Client: The target is the growth inhibitor PemK from Sphingomonadales.

Target sequence: MTPPPKVGDILHYVYLFTHEQEAGREEGIKTRPVMVAQVDGARVFTLAITTKADKTGSTLPIPDAVADRAGLARGTSVIVDQYNHFTWIGYDIRPVTAEPSYVAGRMPPGFTNTILSALRANAKGINRD

Starting antibody Fv, numbered sequentially along each chain: VH: QVQLVQSGAEVRKPGASVTVSCKTSGYTFTNSHFVWVRQAPGQGLEWMGVIFPYRGRTYFAQKFKGRVTLTRDTSTSTVFMELSSLRSDDTAIYYCARNYPTNPSRAGLLSLGFWGQGTLVTVSS VL: DIVMTQSPLSLPVTPGEAASISCRSSQSLEFIKGKNLLDWYLQKPGQSPQLLIYLASNRFTGVPHRFSGSGSGTEFTLKISRVEAEDVGVYYCMQNSEGFTFGQGTKVEIK

The predicted pose of the binder on its target:
Amino acid sequence: MTPPPKVGDILHYVYLFTHEQEAGREEGIKTRPVMVAQVDGARVFTLAITTKADKTGSTLPIPDAVADRAGLARGTSVIVDQYNHFTWIGYDIRPVTAEPSYVAGRMPPGFTNTILSALRANAKGINRD
Amino acid sequence: QVQLVQSGAEVRKPGASVTVSCKTSGYTFTNSHFVWVRQAPGQGLEWMGVIFPYRGRTYFAQKFKGRVTLTRDTSTSTVFMELSSLRSDDTAIYYCARNYPTNPSRAGLLSLGFWGQGTLVTVSS
Amino acid sequence: DIVMTQSPLSLPVTPGEAASISCRSSQSLEFIKGKNLLDWYLQKPGQSPQLLIYLASNRFTGVPHRFSGSGSGTEFTLKISRVEAEDVGVYYCMQNSEGFTFGQGTKVEIK
């Protein structure tokens, strides 16, 4: 079983926004960067990263220098009033050398802590299981 | 080895329904997703929908909403595609495909690394 | 919805010749700097499609090095440095940034 990702890891993820769920969608359709905010046993909690600040809720802008280090486009923000969470079920087949990684990058630890401090206590979660 | 084995060819009349199955082996079924793609004779590839087997959640291409149902049976590691209200222009080869590498549904790359052999569905009056 | 447009749609080649196929998307496919959610598939005659290139430029396991992908944003290219008889078939680009959309396909055949 592949171990869960770590806090600060940036994943490829098909994220479902709260407004999409409220409009009747059962699934997201767009792959976007998400940051792992918490891992509790096998349960992983992710925050969306977006270029569309203010369209999707409360956001925390990512400074250009931080975006560069994390491998993100400049002008992106972390959404801090919602999250997706799911059970990490690792795969049984080990990746061969040169296979794609599900981890797309890593948020610098200092800014990771800033994000976690900004995460709203009343953030809405969507279970993606 | 990952294998996707589809059910055999089908013939139907317009207005009927058809179900194509896709059985998988070689790893944990519920931590991946399956995509259905069709190809009419002499035509290109057309995405129909996706199923995430863990909870059976689905999402469909707009063209097929209301006519396609995707389901799964975790005990047999099988996904199913049902297409209803068939028309003659639904004659096509129907493929199931799945992501690679395998990881929790929706995570990682959505590239379609494994494909079934295809199932010809013929709709004739 | 994202529209994928390939050119050319038909590409007759002489064995040993280089081949180049273009794919354009209606929206940027760049996910993170240097990573684009664009795949290339080959469907040989009578066969299921097979993955060749993922993330625009990475060869899938077992794909010969004569295949290479490049491009970023909205414009992408698949090159075959020296076409072999076994490379005949229809090549499709596919975006997986938002749903799944295939290009129309490019039929490569020996002339």

Consultant: Every structure and binding effect here is a computed estimate, and none has been checked by experiment.

Client: With H: and L: marking the heavy and light chains, and target residues unprefixed, what do H:G26A, H:Y100F, L:F31Y and L:K33R do?

Consultant: The modelled interface deteriorates sharply. In the baseline, L:F31 in CDR-L1 rests against H12, T31, R32 and P33, and L:K33 shares a backbone hydrogen bond with G71. Neither heavy-chain position has a steady contact. The added hydroxyl at L:31 may crowd its site, but the variant has no reliable pose to check.

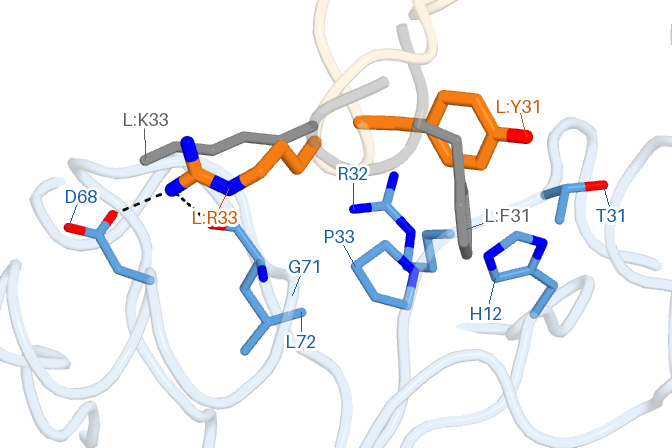
L:F31Y and L:K33R near H12, T31, R32, P33 and G71, with old side chains gray, new ones orange and target residues blue. These views use one predicted model apiece and draw its polar contacts as dashes; the discussion ignores those that don't recur across predictions.

Client: What about H:G108S with L:F31L?

Consultant: This pair strongly outperforms in silico and becomes the baseline. H:S108 in CDR-H3 keeps the backbone hydrogen bond to H12, packs against that residue and bonds to the backbone of Y102. L:L31 retains H12, T31 and P33 but leaves R32, while neighboring L:I32 gains I10 and H12. The smaller leucine may let the loop settle better, though either edit could be responsible.

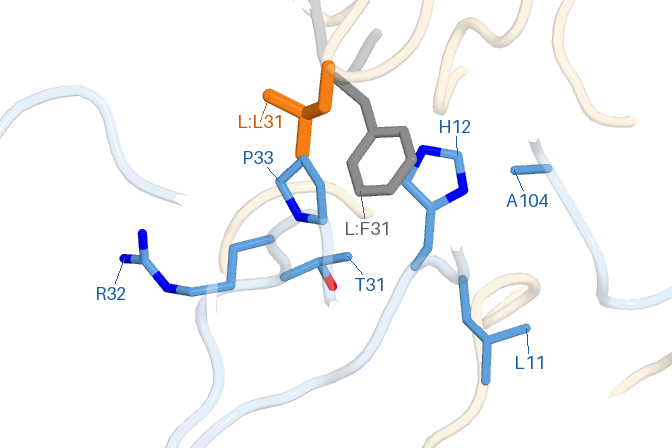
L:F31L beside H12, T31, R32 and P33.

Client: How do H:Y27L, H:F52W, H:R55N and L:L31F fare?

Consultant: They are heavily disfavored by the calculation. The restored phenylalanine reaches R32 and A104, H:L27 keeps the contact with I93, and H:N55 trades packing on D129 for a bond to its backbone. However, H:W52 in CDR-H2 loses E27 and only grazes R128. The pose shifts, and H:S108 lets go of Y102. The larger rings may be hard to accommodate.

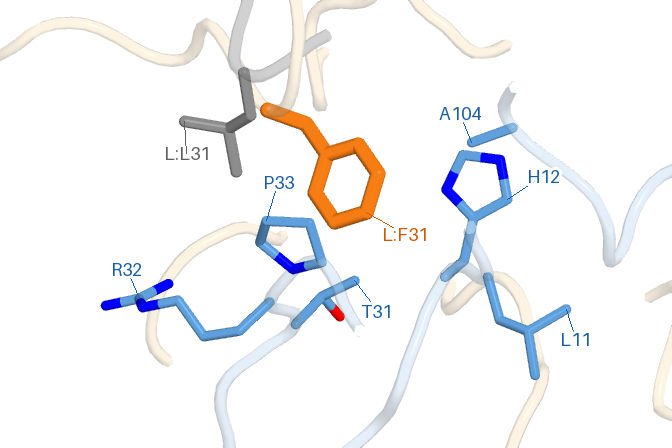
L:L31F among H12, T31, R32, P33 and A104.

Client: And H:T28I, H:R55H, H:Y59H and L:S97N?

Consultant: The variant underperforms in silico despite some new contacts. H:I28 reaches I93, and L:N97 in CDR-L3 adds hydrogen bonds to R32 while keeping the one to T31. H:H59 exchanges packing on E27 and G28 for R25 and a bond to E27's backbone, retaining I29. H:H55 loosens the contact with D129. H:S108 also loses its bonds to H12 and Y102, which may outweigh the gains.

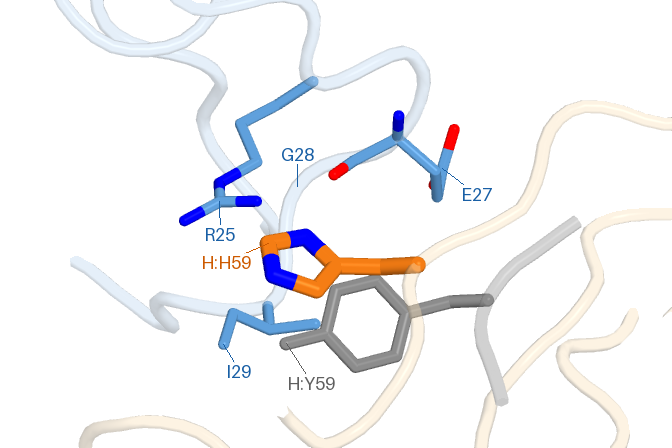
H:Y59H alongside R25, E27, G28 and I29.

Client: What happens with H:Y100T, H:P101A, L:Y54F and L:N96S?

Consultant: The modelled interface deteriorates badly. In CDR-H3, H:T100 keeps E99 but loses P100, and H:A101 gives up the proline's packing on E99, P100 and Y102. Framework residue L:F54 still meets P100, and L:S96 turns a glancing contact with T31 into a backbone hydrogen bond. Proline restricts the backbone, so its removal may loosen the loop as well.

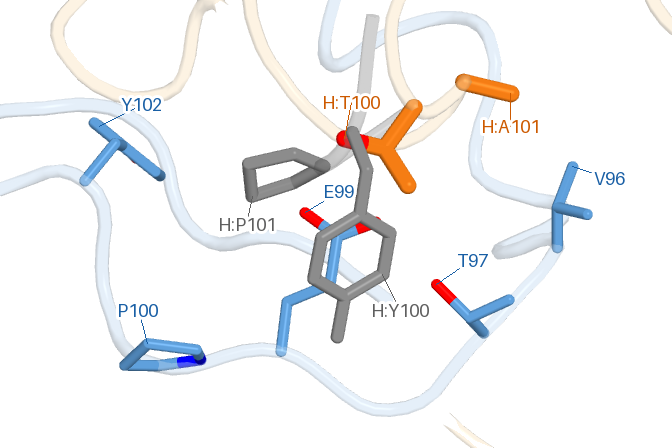
H:Y100T and H:P101A near E99, P100 and Y102.

Client: Suppose the edits are H:R106G and H:S108T.

Consultant: The calculation strongly disfavors them and finds no dependable pose. In the baseline, H:R106 in CDR-H3 packs against Y13, V14 and R128, bonds to the backbones of V14 and R128, and forms a salt bridge with E27. Glycine removes that whole side chain, while threonine adds a branch close to H12. Either could upset the loop.

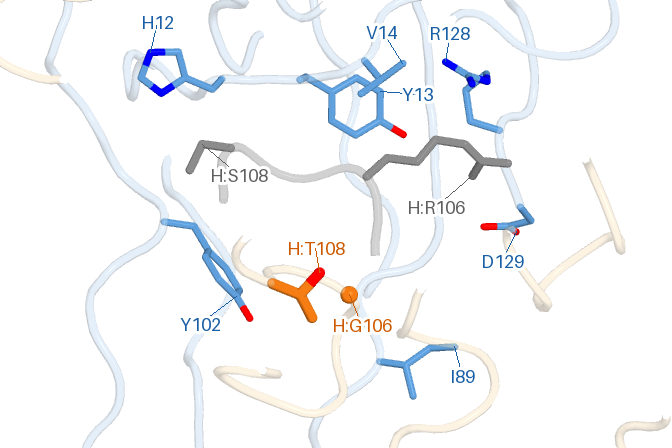
H:R106G and H:S108T, overlaid on the baseline pose, near H12, Y13, V14, Y102 and R128.

Client: What if H:R106G comes with L:L31E?

Consultant: That also underperforms in silico. H:G106 holds none of the arginine's contacts, and the pose shifts. L:E31 leaves H12 and T31, keeps P33, and gains a salt bridge with K30 and a backbone bond with A73. The new charge pair apparently cannot make up for what is lost.

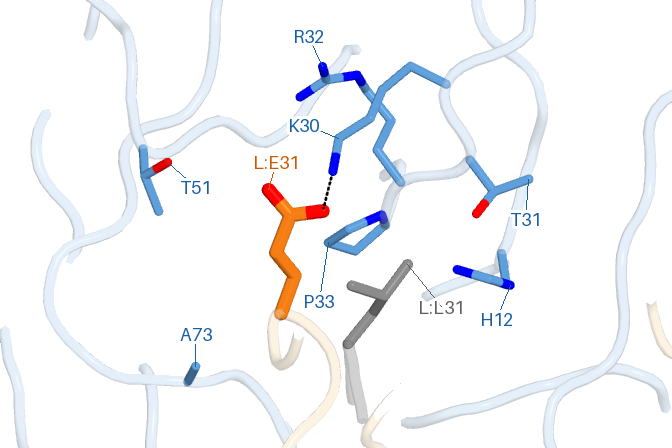
L:L31E with H12, K30, T31, P33 and A73.

Client: How about H:N31E and H:Y100R?

Consultant: The modelled interface deteriorates severely, with no trustworthy pose. In the baseline, H:N31 in CDR-H1 packs on I89 and bonds to its backbone, while H:Y100 lies against E99 and P100. A negative charge may suit the greasy I89 poorly, and the nearby E99 is evidently not enough to make this arginine-bearing variant work.

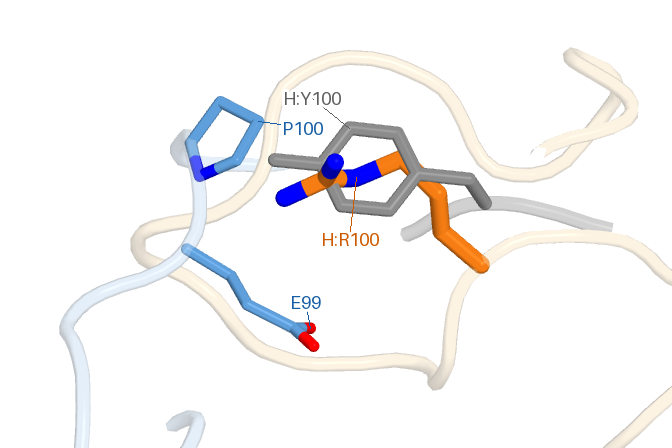
H:Y100R, superimposed on the baseline pose, beside E99 and P100.

Client: What comes of H:R106K with H:L109I?

Consultant: They underperform by a wide margin in silico. Lysine keeps the charge but only brushes R128, losing Y13, V14 and E27. H:I109 leaves P100 and scarcely reaches T31. In the shifted pose, H:R57 takes over the salt bridge to E27. Arginine's flat, hydrogen-bonding tip may matter beyond its charge, although isoleucine's branching could also disturb the loop.

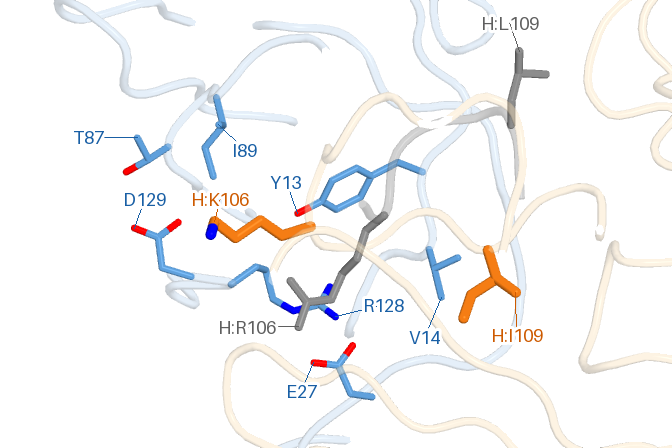
H:R106K and H:L109I with Y13, V14, E27 and R128.

Client: And H:T28K together with H:Y59R?

Consultant: These are strongly disfavored by the calculation, and no pose is reliable. H:T28 has no steady contact in the baseline, but H:Y59 in CDR-H2 lies along E27, G28 and I29. A flexible, charged arginine may replace that flat ring poorly, especially with R25 and K30 nearby.

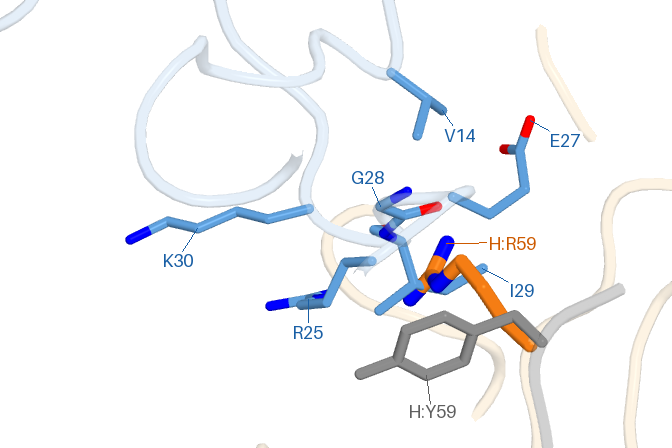
H:Y59R, placed on the baseline pose, near R25, E27, G28, I29 and K30.

Client: Where do H:P101V and H:R106G lead?

Consultant: To a large deterioration of the modelled interface. Neither new residue holds a steady contact, so the proline's packing on E99, P100 and Y102 disappears along with the arginine's network. The pose shifts and H:R57 again pairs with E27, which seems a poor substitute for a well-seated CDR-H3.

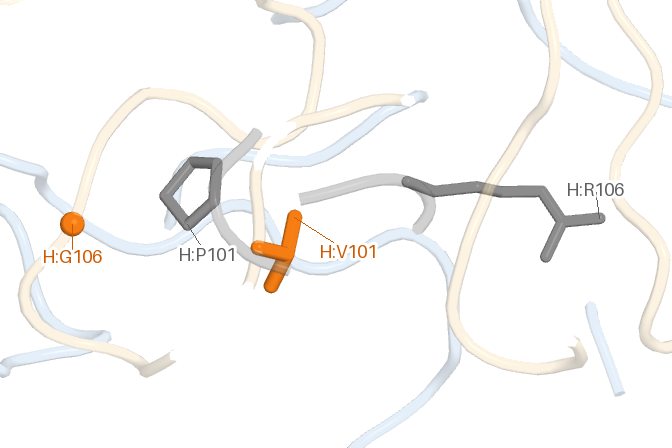
H:R106G and H:P101V, with the old binder laid onto the new pose and no target residue close enough to draw.

Client: What do H:N31Y, H:Y100F, H:P104L and L:S97D give?

Consultant: A variant that greatly underperforms in silico and has no credible pose. The edits affect baseline contacts of H:N31 with I89, H:Y100 with E99 and P100, H:P104 with W88, and L:S97 with the backbone of T31. Proline stacks well on tryptophan and stiffens the loop, so its loss is one plausible cause.

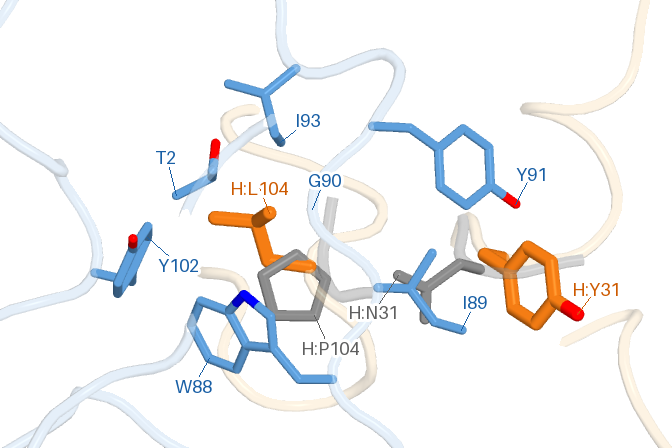
H:P104L and H:N31Y around W88, I89, G90 and Y91.

Client: How does the baseline take H:R55V and H:Y100W?

Consultant: The calculation disfavors them heavily. H:V55 still packs on D129, and H:W100 on E99 and P100. Elsewhere, though, H:F52 and H:R57 leave E27, and H:R106 loses its salt bridge to it. Losing E27 may explain the drop, as may removing a positive charge beside the acidic D129.

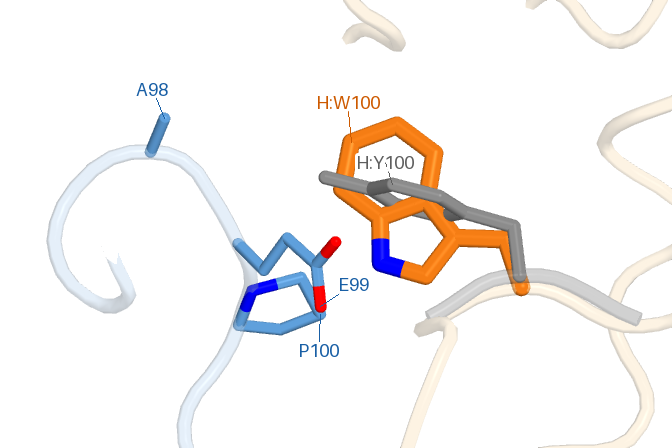
H:Y100W next to A98, E99 and P100.

Client: What about L:L37T and L:N96S?

Consultant: The modelled interface deteriorates steeply. L:L37 in CDR-L1 packs against H12 and T31, whereas the shorter, more polar threonine holds neither. L:S96 again makes a backbone bond to T31, but L:L31 loses P33, L:K35 loses A104 and L:E98 loses K30. The leucine may support the surrounding light-chain contacts, although L:N96S could share the blame.

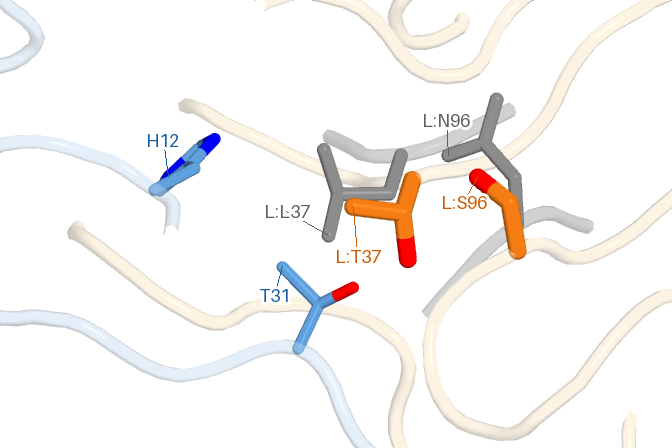
L:L37T and L:N96S beside H12 and T31.

Client: And H:R57G, H:R106S, L:I32A and L:K35Y?

Consultant: This set underperforms drastically in silico and adopts a different pose. H:G57 hardly reaches E27, and H:S106 has no steady contact. L:A32 merely skims H12, where isoleucine covers I10, H12, P33 and A104. L:Y35 keeps H12 but trades A104 for V96 and a bond to P95's backbone. Trimming side chains on both chains probably leaves too little to hold the original arrangement.

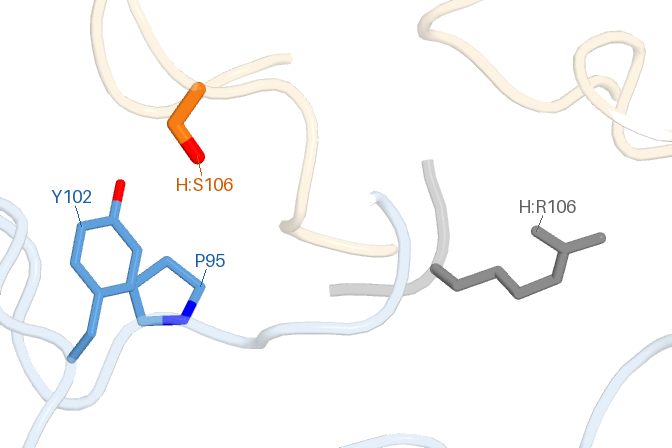
H:R106S near P95 and Y102, with the old binder overlaid on the new pose.

Client: What is the effect of H:Y54S, H:Y100L, H:S108G and L:T61S?

Consultant: The modelled interface improves, and this becomes the baseline. L:S61 in CDR-L2 gains a contact with T97, and H:R57 reaches E26. Meanwhile, H:S54 only grazes D129, where tyrosine packs against it, and H:L100 gives up E99 and P100. H:G108 keeps the backbone bond to H12 without serine's extra contacts. Smaller side chains may relieve crowding, but the contacts do not clearly explain the gain.

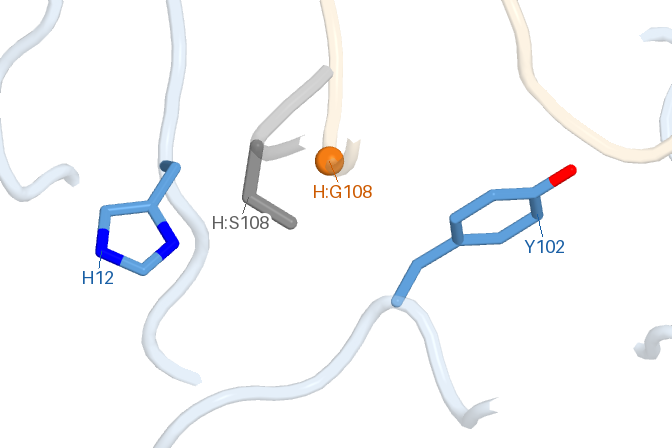
H:S108G beside H12 and Y102.

Client: Which design is best overall?

Consultant: That one, which far outperforms the start in silico, with moderate confidence in its predicted interface. It carries H:Y54S, H:Y100L, L:F31L and L:T61S, with H:108 back to glycine.

Its sequence: VH: QVQLVQSGAEVRKPGASVTVSCKTSGYTFTNSHFVWVRQAPGQGLEWMGVIFPSRGRTYFAQKFKGRVTLTRDTSTSTVFMELSSLRSDDTAIYYCARNLPTNPSRAGLLSLGFWGQGTLVTVSS VL: DIVMTQSPLSLPVTPGEAASISCRSSQSLELIKGKNLLDWYLQKPGQSPQLLIYLASNRFSGVPHRFSGSGSGTEFTLKISRVEAEDVGVYYCMQNSEGFTFGQGTKVEIK

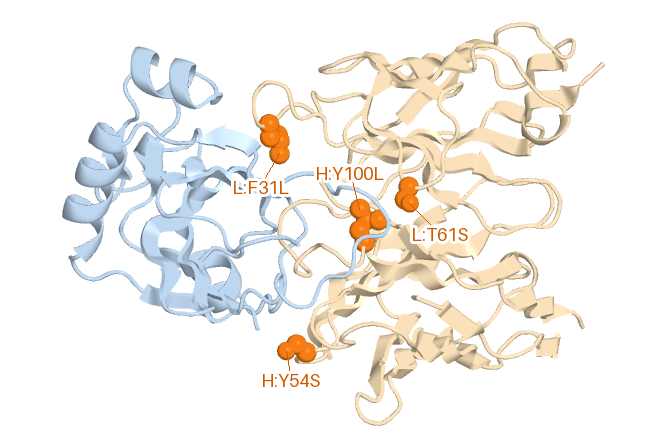
The whole final complex, with the target pale blue, the binder pale orange and side chains that differ from the start as orange spheres.

Client: So what does this target want from a binder?

Consultant: The predictions favor a CDR-H3 laid along the strand at H12 and Y13, with backbone bonds from H:106 to V14 and from H:108 to H12. They favor arginine at H:106, reaching E27 and R128, and glycine or serine at H:108. The prolines at H:101 and H:104 appear worth keeping, while H:100 needs no aromatic ring.

On the light chain, they favor aliphatic side chains at L:31, L:32 and L:37 over I10, H12, T31, P33 and A104, supported by backbone bonds from L:K33 to G71, L:S97 to T31 and L:G99 to I29. In CDR-H2, they favor aromatics at H:52 and H:59 along E27 to I29, and arginines at H:55 and H:57 facing D129, E26 and E27.

They argue against replacing H:R106, even with lysine, shortening L:I32 or L:L37, and accepting new hydrogen bonds at the cost of established packing. Since every step combines edits, each preference at a single position remains an inference.